# Tuning a minibinder against a Chryseobacterium NTF2 family protein

The target, a nuclear transport factor 2 family protein from Chryseobacterium: MSFFLFIFISVSSQQHVQTDSKEIFTNEFFSNKRVHYILKDYLKKDKITIFDKDSLITDKPLNYSNARITLAIDNKLSNADLFVQYYILNPDLAYVSLWGGISAISFTFAKKGGKWIFFDYSIRETR

The starting 90-residue minibinder: SLKELMKKFGVPELDDQLQNILEDAKYAKSKLKKLDKDSESYKLYKKLFKALKKAFKKVFKKAYKKKHGKISKKNKKKIDKSIDDIFDAI

The predicted pose of the binder on its target:
Amino acid sequence: MSFFLFIFISVSSQQHVQTDSKEIFTNEFFSNKRVHYILKDYLKKDKITIFDKDSLITDKPLNYSNARITLAIDNKLSNADLFVQYYILNPDLAYVSLWGGISAISFTFAKKGGKWIFFDYSIRETR
Amino acid sequence: SLKELMKKFGVPELDDQLQNILEDAKYAKSKLKKLDKDSESYKLYKKLFKALKKAFKKVFKKAYKKKHGKISKKNKKKIDKSIDDIFDAI
Repeated sequence: MSFFLFIFISVSSQQHVQTDSKEIFTNEFFSNKRVHYILKDYLKKDKITIFDKDSLITDKPLNYSNARITLAIDNKLSNADLFVQYYILNPDLAYVSLWGGISAISFTFAKKGGKWIFFDYSIRETR
Repeated sequence: SLKELMKKFGVPELDDQLQNILEDAKYAKSKLKKLDKDSESYKLYKKLFKALKKAFKKVFKKAYKKKHGKISKKNKKKIDKSIDDIFDAI
């Protein structure tokens, strides 16, 4: 019985196979150093909030924090720095569009060798 | 144009979301014009352009359904063609 429970625990520890691709990309996006530097430069701040009204990027609140940035997202923020406009998640392409009030910033990732790699970003004014 | 599309199908302008998708599509198209068709970058921008068009269709049809209810098969084809024409003109 004990060996069966340990084997079952090992199978459970591989639950990233059960995690949908949405969570995998979301973790990469929020931990990505290039995303951090770009957003900090875009907003001129280190504590950044994102309103995801329709839970497009994540189904639950997420807060990423390290020594250089705090990046939070949920669907209940009434006063956020950024607003999720659009989100694409395909098997080998991801695209995140965020609105900042007077402009939009978008990020493109490509999946190469099983990993999400930053490909490009773009900032465009909305007038 | 986007405004003509909105008027044609009686859908209120979905303000910046649809316009931002079009601007991203124009950006991707401008890259495609300069890149070697065999390059990995060309392939990725081409995938992005196609994904943006699909995204535009999805967002537009959601707004159409919200305003008018279910989309008839005939109107779905008209919407898809009108959006294809917009993206082809980029």

The site is mostly strand, with aromatic and hydrophobic target residues (Tyr86, Ile88, Leu93, Tyr95, Phe119) alongside polar ones (Gln85, Asp92, Lys112, Asp120, Arg124). The binder meets it with helices 2 and 3.

All structures and binding effects here are computed and would need confirming by experiment. Each step mutates the current lead, the best binder design so far.

## Step 1

Q: What do Asn20Asp in helix 2 and Ala55Ser in helix 3 do?

A: Predicted affinity is about the same, and the starting design remains the current lead. Asp20 keeps the hydrogen bond to target Gln85. The more polar Ser55 still touches target Ile88 but loses Tyr86.

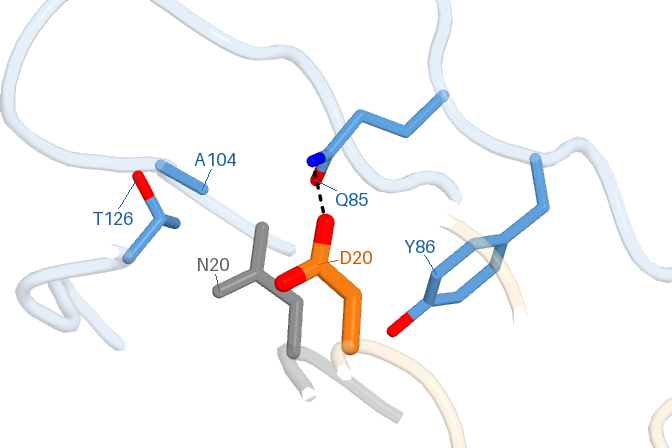
Asn20Asp near target Gln85 and Tyr86, with the old side chain gray, the new one orange and target residues blue. Throughout, dashed lines are the polar contacts of just the one model drawn; the text goes by what most predictions agree on, which may be fewer bonds.

## Step 2

Q: How do Asp24Asn and Tyr27Phe fare in helix 2?

A: The variant ranks far worse, with no reliable docked structure. Asp24 hydrogen-bonds to target Tyr95 and forms a salt bridge with Arg124, while Tyr27 hydrogen-bonds to target Asp120. The mutations remove a charge and a hydroxyl, and either loss could matter.

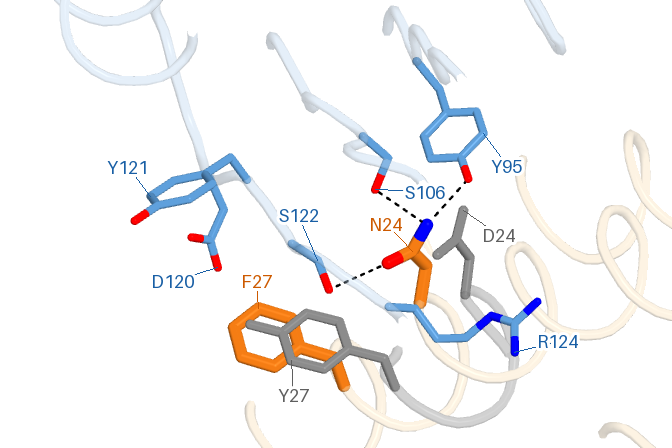
Asp24Asn and Tyr27Phe with target Tyr95, Asp120 and Arg124.

## Step 3

Q: What about Glu23Arg in helix 2 with Leu48Met in helix 3?

A: Predicted affinity is much lower. Glu23 rests against target Arg124, whereas Arg23 only grazes that region and brings a like charge. Met48 keeps leucine's contact with target Tyr95 but loses Leu93.

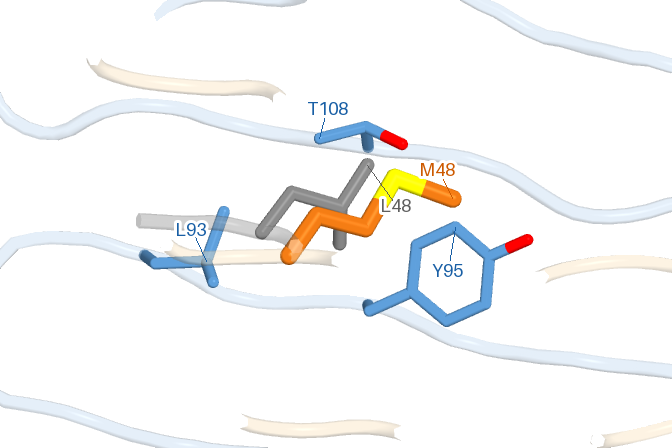
Leu48Met with target Leu93 and Tyr95.

## Step 4

Q: What happens with Asn20Glu and Asp24Glu?

A: This is expected to be a far weaker binder, and its placement is uncertain. Both side chains grow longer, which may misalign the original hydrogen bonds to target Gln85 and Tyr95.

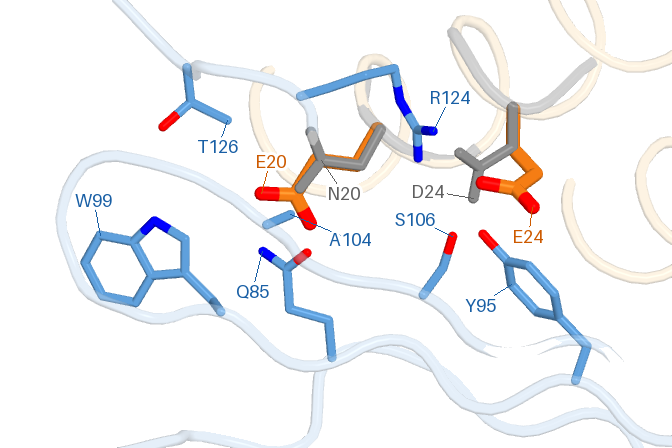
Asn20Glu and Asp24Glu laid onto the earlier design's pose, near target Gln85, Tyr95 and Arg124.

## Step 5

Q: How does helix 3 respond to Leu48Lys and Leu52Glu?

A: The pair is predicted to be severely damaging, and no dependable complex emerges. Both leucines lie against target Tyr95, with Leu48 also reaching Leu93. Burying charges on this hydrophobic patch is probably costly.

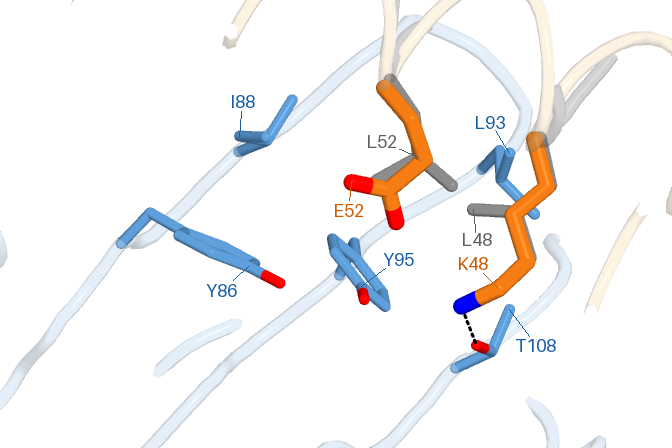
Leu48Lys and Leu52Glu with target Leu93 and Tyr95.

## Step 6

Q: What follows from Asp16Asn and Glu23Tyr in helix 2?

A: They are predicted to be tolerated, without displacing the current lead. Asn16 gives up a faint contact with target Gln85. Tyr23 leans on target Arg124 as glutamate does, suggesting that position 23 needs no negative charge.

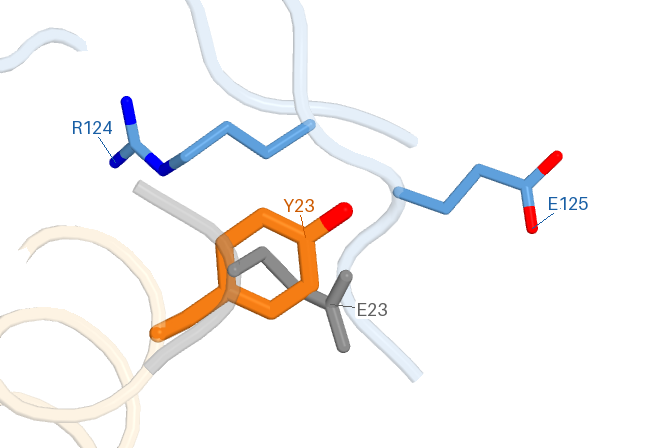
Glu23Tyr beside target Arg124 and Glu125.

## Step 7

Q: Where do Asn20Lys and Leu48Phe leave the design?

A: It ranks far worse and cannot be docked convincingly. Lysine replaces the hydrogen-bond partner of target Gln85 with a long, positive side chain. Phenylalanine may also crowd target Leu93 and Tyr95, where leucine sits.

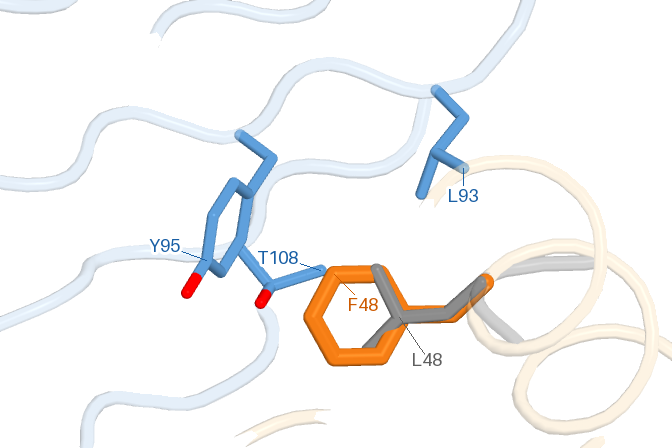
Leu48Phe laid onto the earlier design's pose, near target Leu93 and Tyr95.

## Step 8

Q: What does Asp24Gln do alone?

A: Predicted affinity is far lower, with no trustworthy binding geometry. Glutamine is longer and neutral, so it cannot reproduce the salt bridge to target Arg124 and may misplace the hydrogen bond to Tyr95.

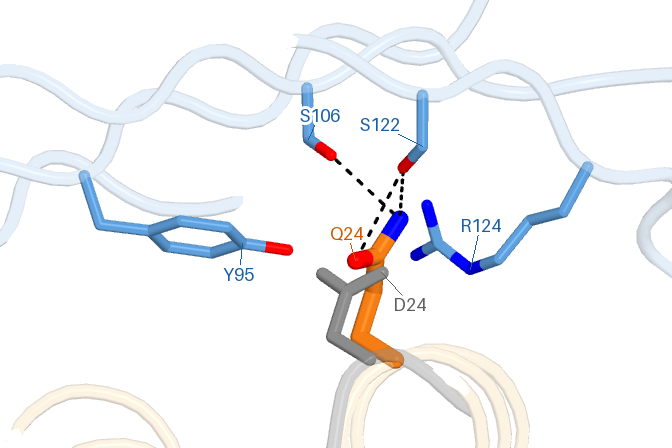
Asp24Gln with target Tyr95 and Arg124.

## Step 9

Q: How do Asp16Ile and Gln17Asn compare in helix 2?

A: The variant ranks about level, so the current lead stays. Ile16, like aspartate, only brushes target Gln85. The shorter Asn17 loses its hydrogen bond to that residue's backbone, but binder Asn20 now packs against Gln85, perhaps compensating.

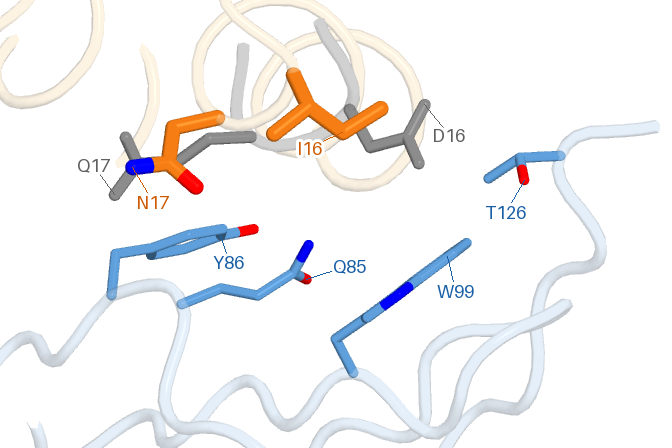
Asp16Ile and Gln17Asn near target Gln85 and Tyr86.

## Step 10

Q: What is the effect of Leu48Ala with Leu52Met?

A: A weaker binder is expected. Ala48 still touches target Leu93 but no longer reaches Tyr95, which Met52 continues to contact. Binder Asp24 gains packing on target Tyr86, yet the small alanine may leave the patch underfilled.

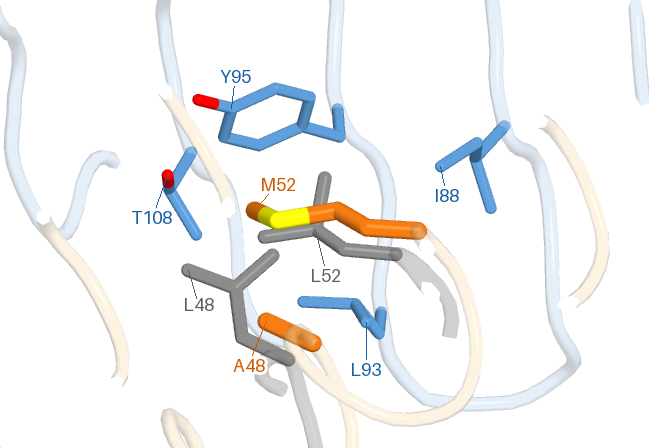
Leu48Ala and Leu52Met with target Leu93 and Tyr95.

## Step 11

Q: What comes of Asp16Asn with Ala55Phe?

A: Predicted affinity is higher, and this becomes the current lead. Asn16 makes no lasting target contact. Phe55 meets target Tyr86 and Ile88, as alanine did, but its ring probably covers more of their hydrophobic surface. Binder Ala51 loosens from Ile88.

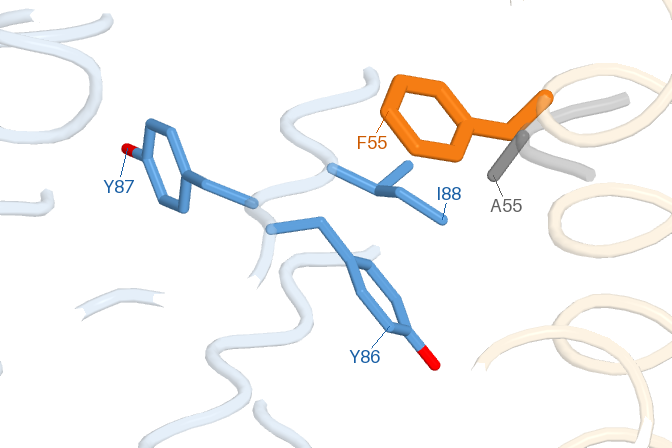
Ala55Phe with target Tyr86 and Ile88.

## Step 12

Q: How do Glu40Gln and Leu48Val fare in helix 3?

A: They are predicted to be strongly damaging. Gln40 hydrogen-bonds to target Lys112, which Glu40 scarcely touches in the current lead, and Val48 retains both target Leu93 and Tyr95. The contacts do not explain the drop.

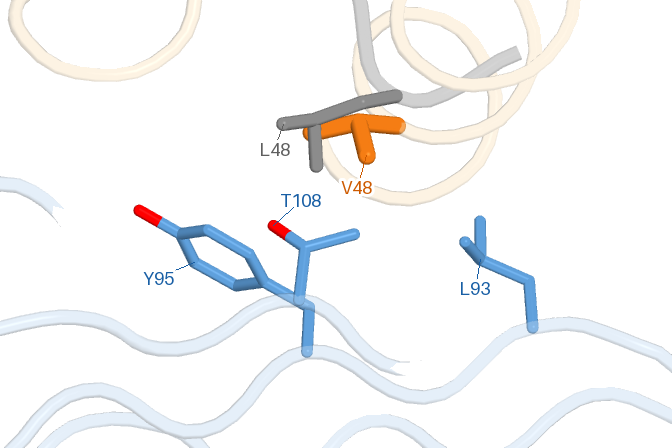
Leu48Val with target Leu93 and Tyr95.

## Step 13

Q: What if Asn16Asp restores the original residue?

A: Predicted affinity barely moves, and the current lead keeps Asn16. Neither residue holds a steady target contact. This variant differs from the start only by Phe55, which credits that residue with the gain in step 11.

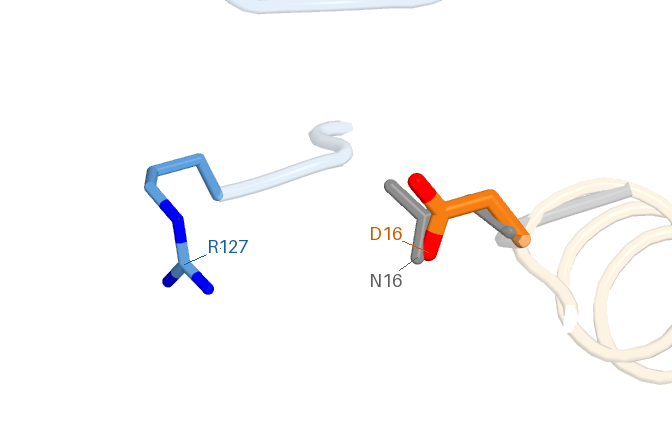
Asn16Asp with target Arg127.

## Step 14

Q: What do Lys47Arg and Ala51Arg do in helix 3?

A: The design ranks far worse. Arg47 preserves the salt bridge to target Asp92 and adds contact with Leu93. Arg51 packs against target Ile88 and hydrogen-bonds to Asn90, residues that alanine only grazes. The added contacts do not explain the result, though bulky charges beside hydrophobic residues may be costly.

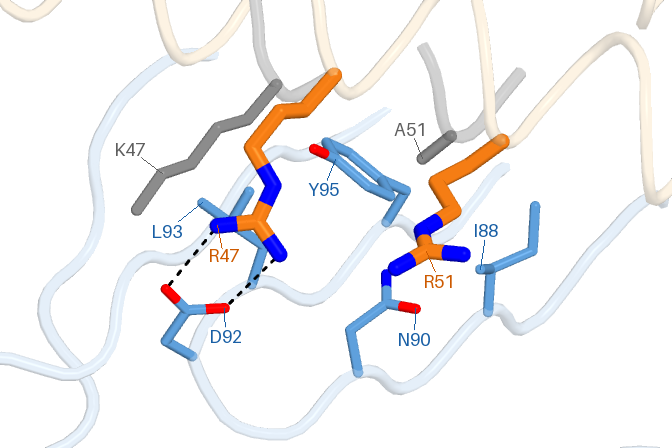
Lys47Arg and Ala51Arg with target Ile88, Asn90, Asp92 and Leu93.

## Step 15

Q: How does Asp24Glu fare by itself?

A: It is expected to be a much weaker binder, with no reliable placement. In the current lead, Asp24 hydrogen-bonds to target Tyr86 and Tyr95 and pairs with Arg124. Glutamate keeps the charge, so its extra length is the likely problem.

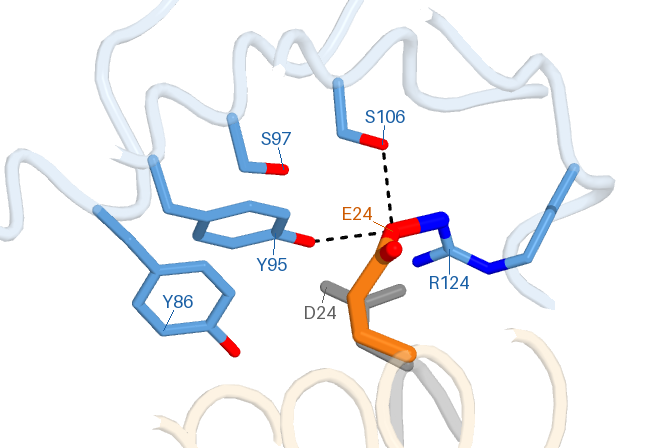
Asp24Glu with target Tyr86, Tyr95 and Arg124.

## Step 16

Q: And Asp24Phe?

A: Predicted affinity is again far lower, and the docking is unresolved. A bulky, nonpolar ring can supply neither aspartate's hydrogen bonds to the target tyrosines nor its salt bridge to Arg124.

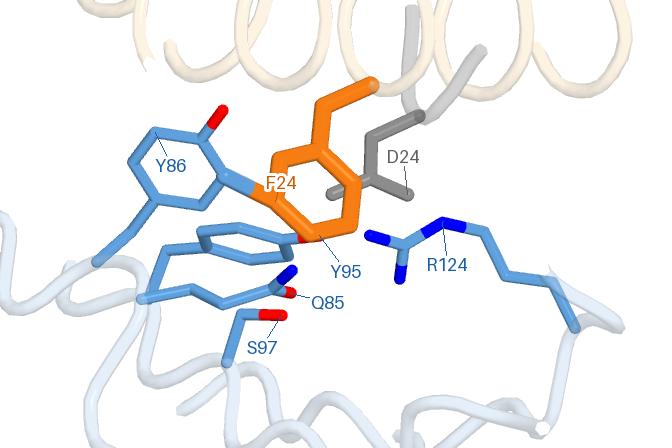
Asp24Phe with target Tyr86, Tyr95 and Arg124.

## Step 17

Q: What does Asn20Asp do on its own?

A: It is predicted to be advantageous and joins the current lead. Asp20 keeps the hydrogen bond to target Gln85 and adds packing and a salt bridge with Arg124, plausibly explaining the gain. That bridge is absent in step 1, where the same mutation accompanies Ser55 and the ranking holds level.

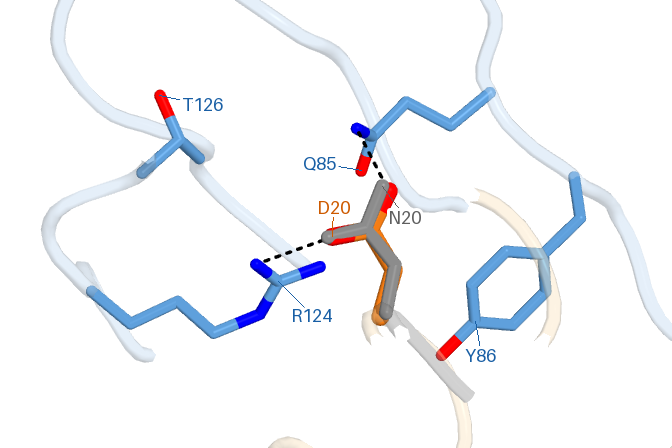
Asn20Asp with target Gln85 and Arg124.

## Step 18

Q: What about Leu44Ile and Lys50Asn in helix 3?

A: The variant ranks better, and both mutations are carried forward. Ile44 sits against target Ala110 and Phe119, as leucine did, while position 50 has no stable target contact before or after. Elsewhere, binder Asp20 and Lys47 gain packing on target Gln85 and Asp92 respectively, and binder Glu23 loses its packing on Arg124. These shifts do not reveal which mutation helps.

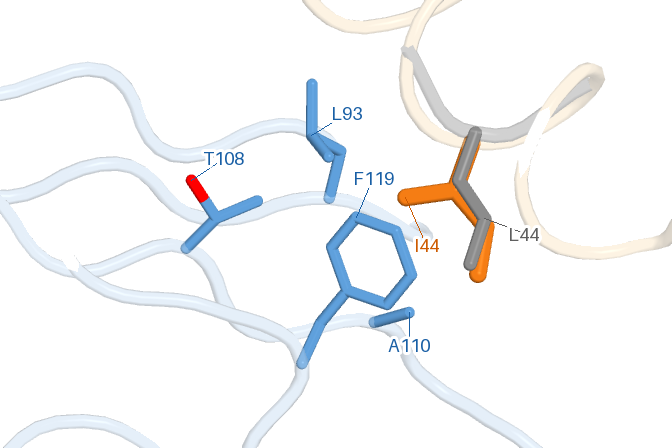
Leu44Ile with target Ala110 and Phe119.

## The final design

The best design comes from step 18 and carries Asp16Asn, Asn20Asp, Leu44Ile, Lys50Asn and Ala55Phe. It ranks far better than the start, with a confidently predicted interface.

Its sequence: SLKELMKKFGVPELDNQLQDILEDAKYAKSKLKKLDKDSESYKIYKKLFNALKKFFKKVFKKAYKKKHGKISKKNKKKIDKSIDDIFDAI

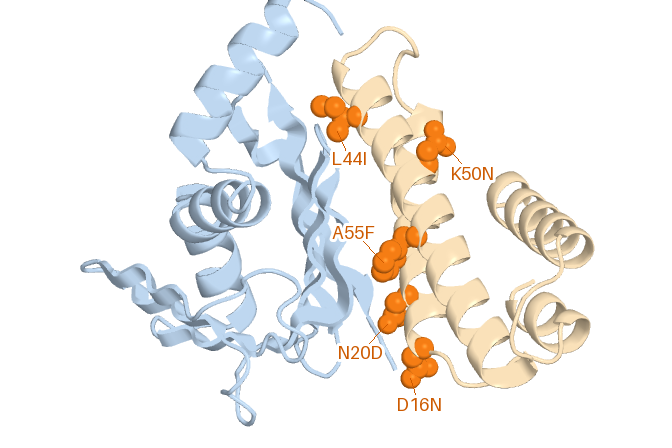
The final complex, with the target pale blue, the binder pale orange and side chains that differ from the start as orange spheres.

## What this target wants

On binder helix 2, the predictions favor short acidic side chains. Asp24 links target Tyr86, Tyr95 and Arg124, and even glutamate ranks far worse there. Asp20 connects target Gln85 with Arg124. Binder Tyr27 hydrogen-bonds to target Asp120, as does Tyr45 on helix 3, though neither is tested alone.

On helix 3, they favor hydrophobic residues: Ile44 against target Ala110 and Phe119, Leu48 against Leu93 and Tyr95, Leu52 against Tyr86 and Tyr95, and Phe55 over Tyr86 and Ile88. Every variant replacing Leu48 ranks worse, although each carries a second mutation. Binder Lys47 adds a salt bridge to target Asp92.

Binder position 16 appears permissive. The predictions argue against replacing Asp24 and, less directly, against long side chains at position 20, arginine at 23 or 51, and charges at 48 and 52.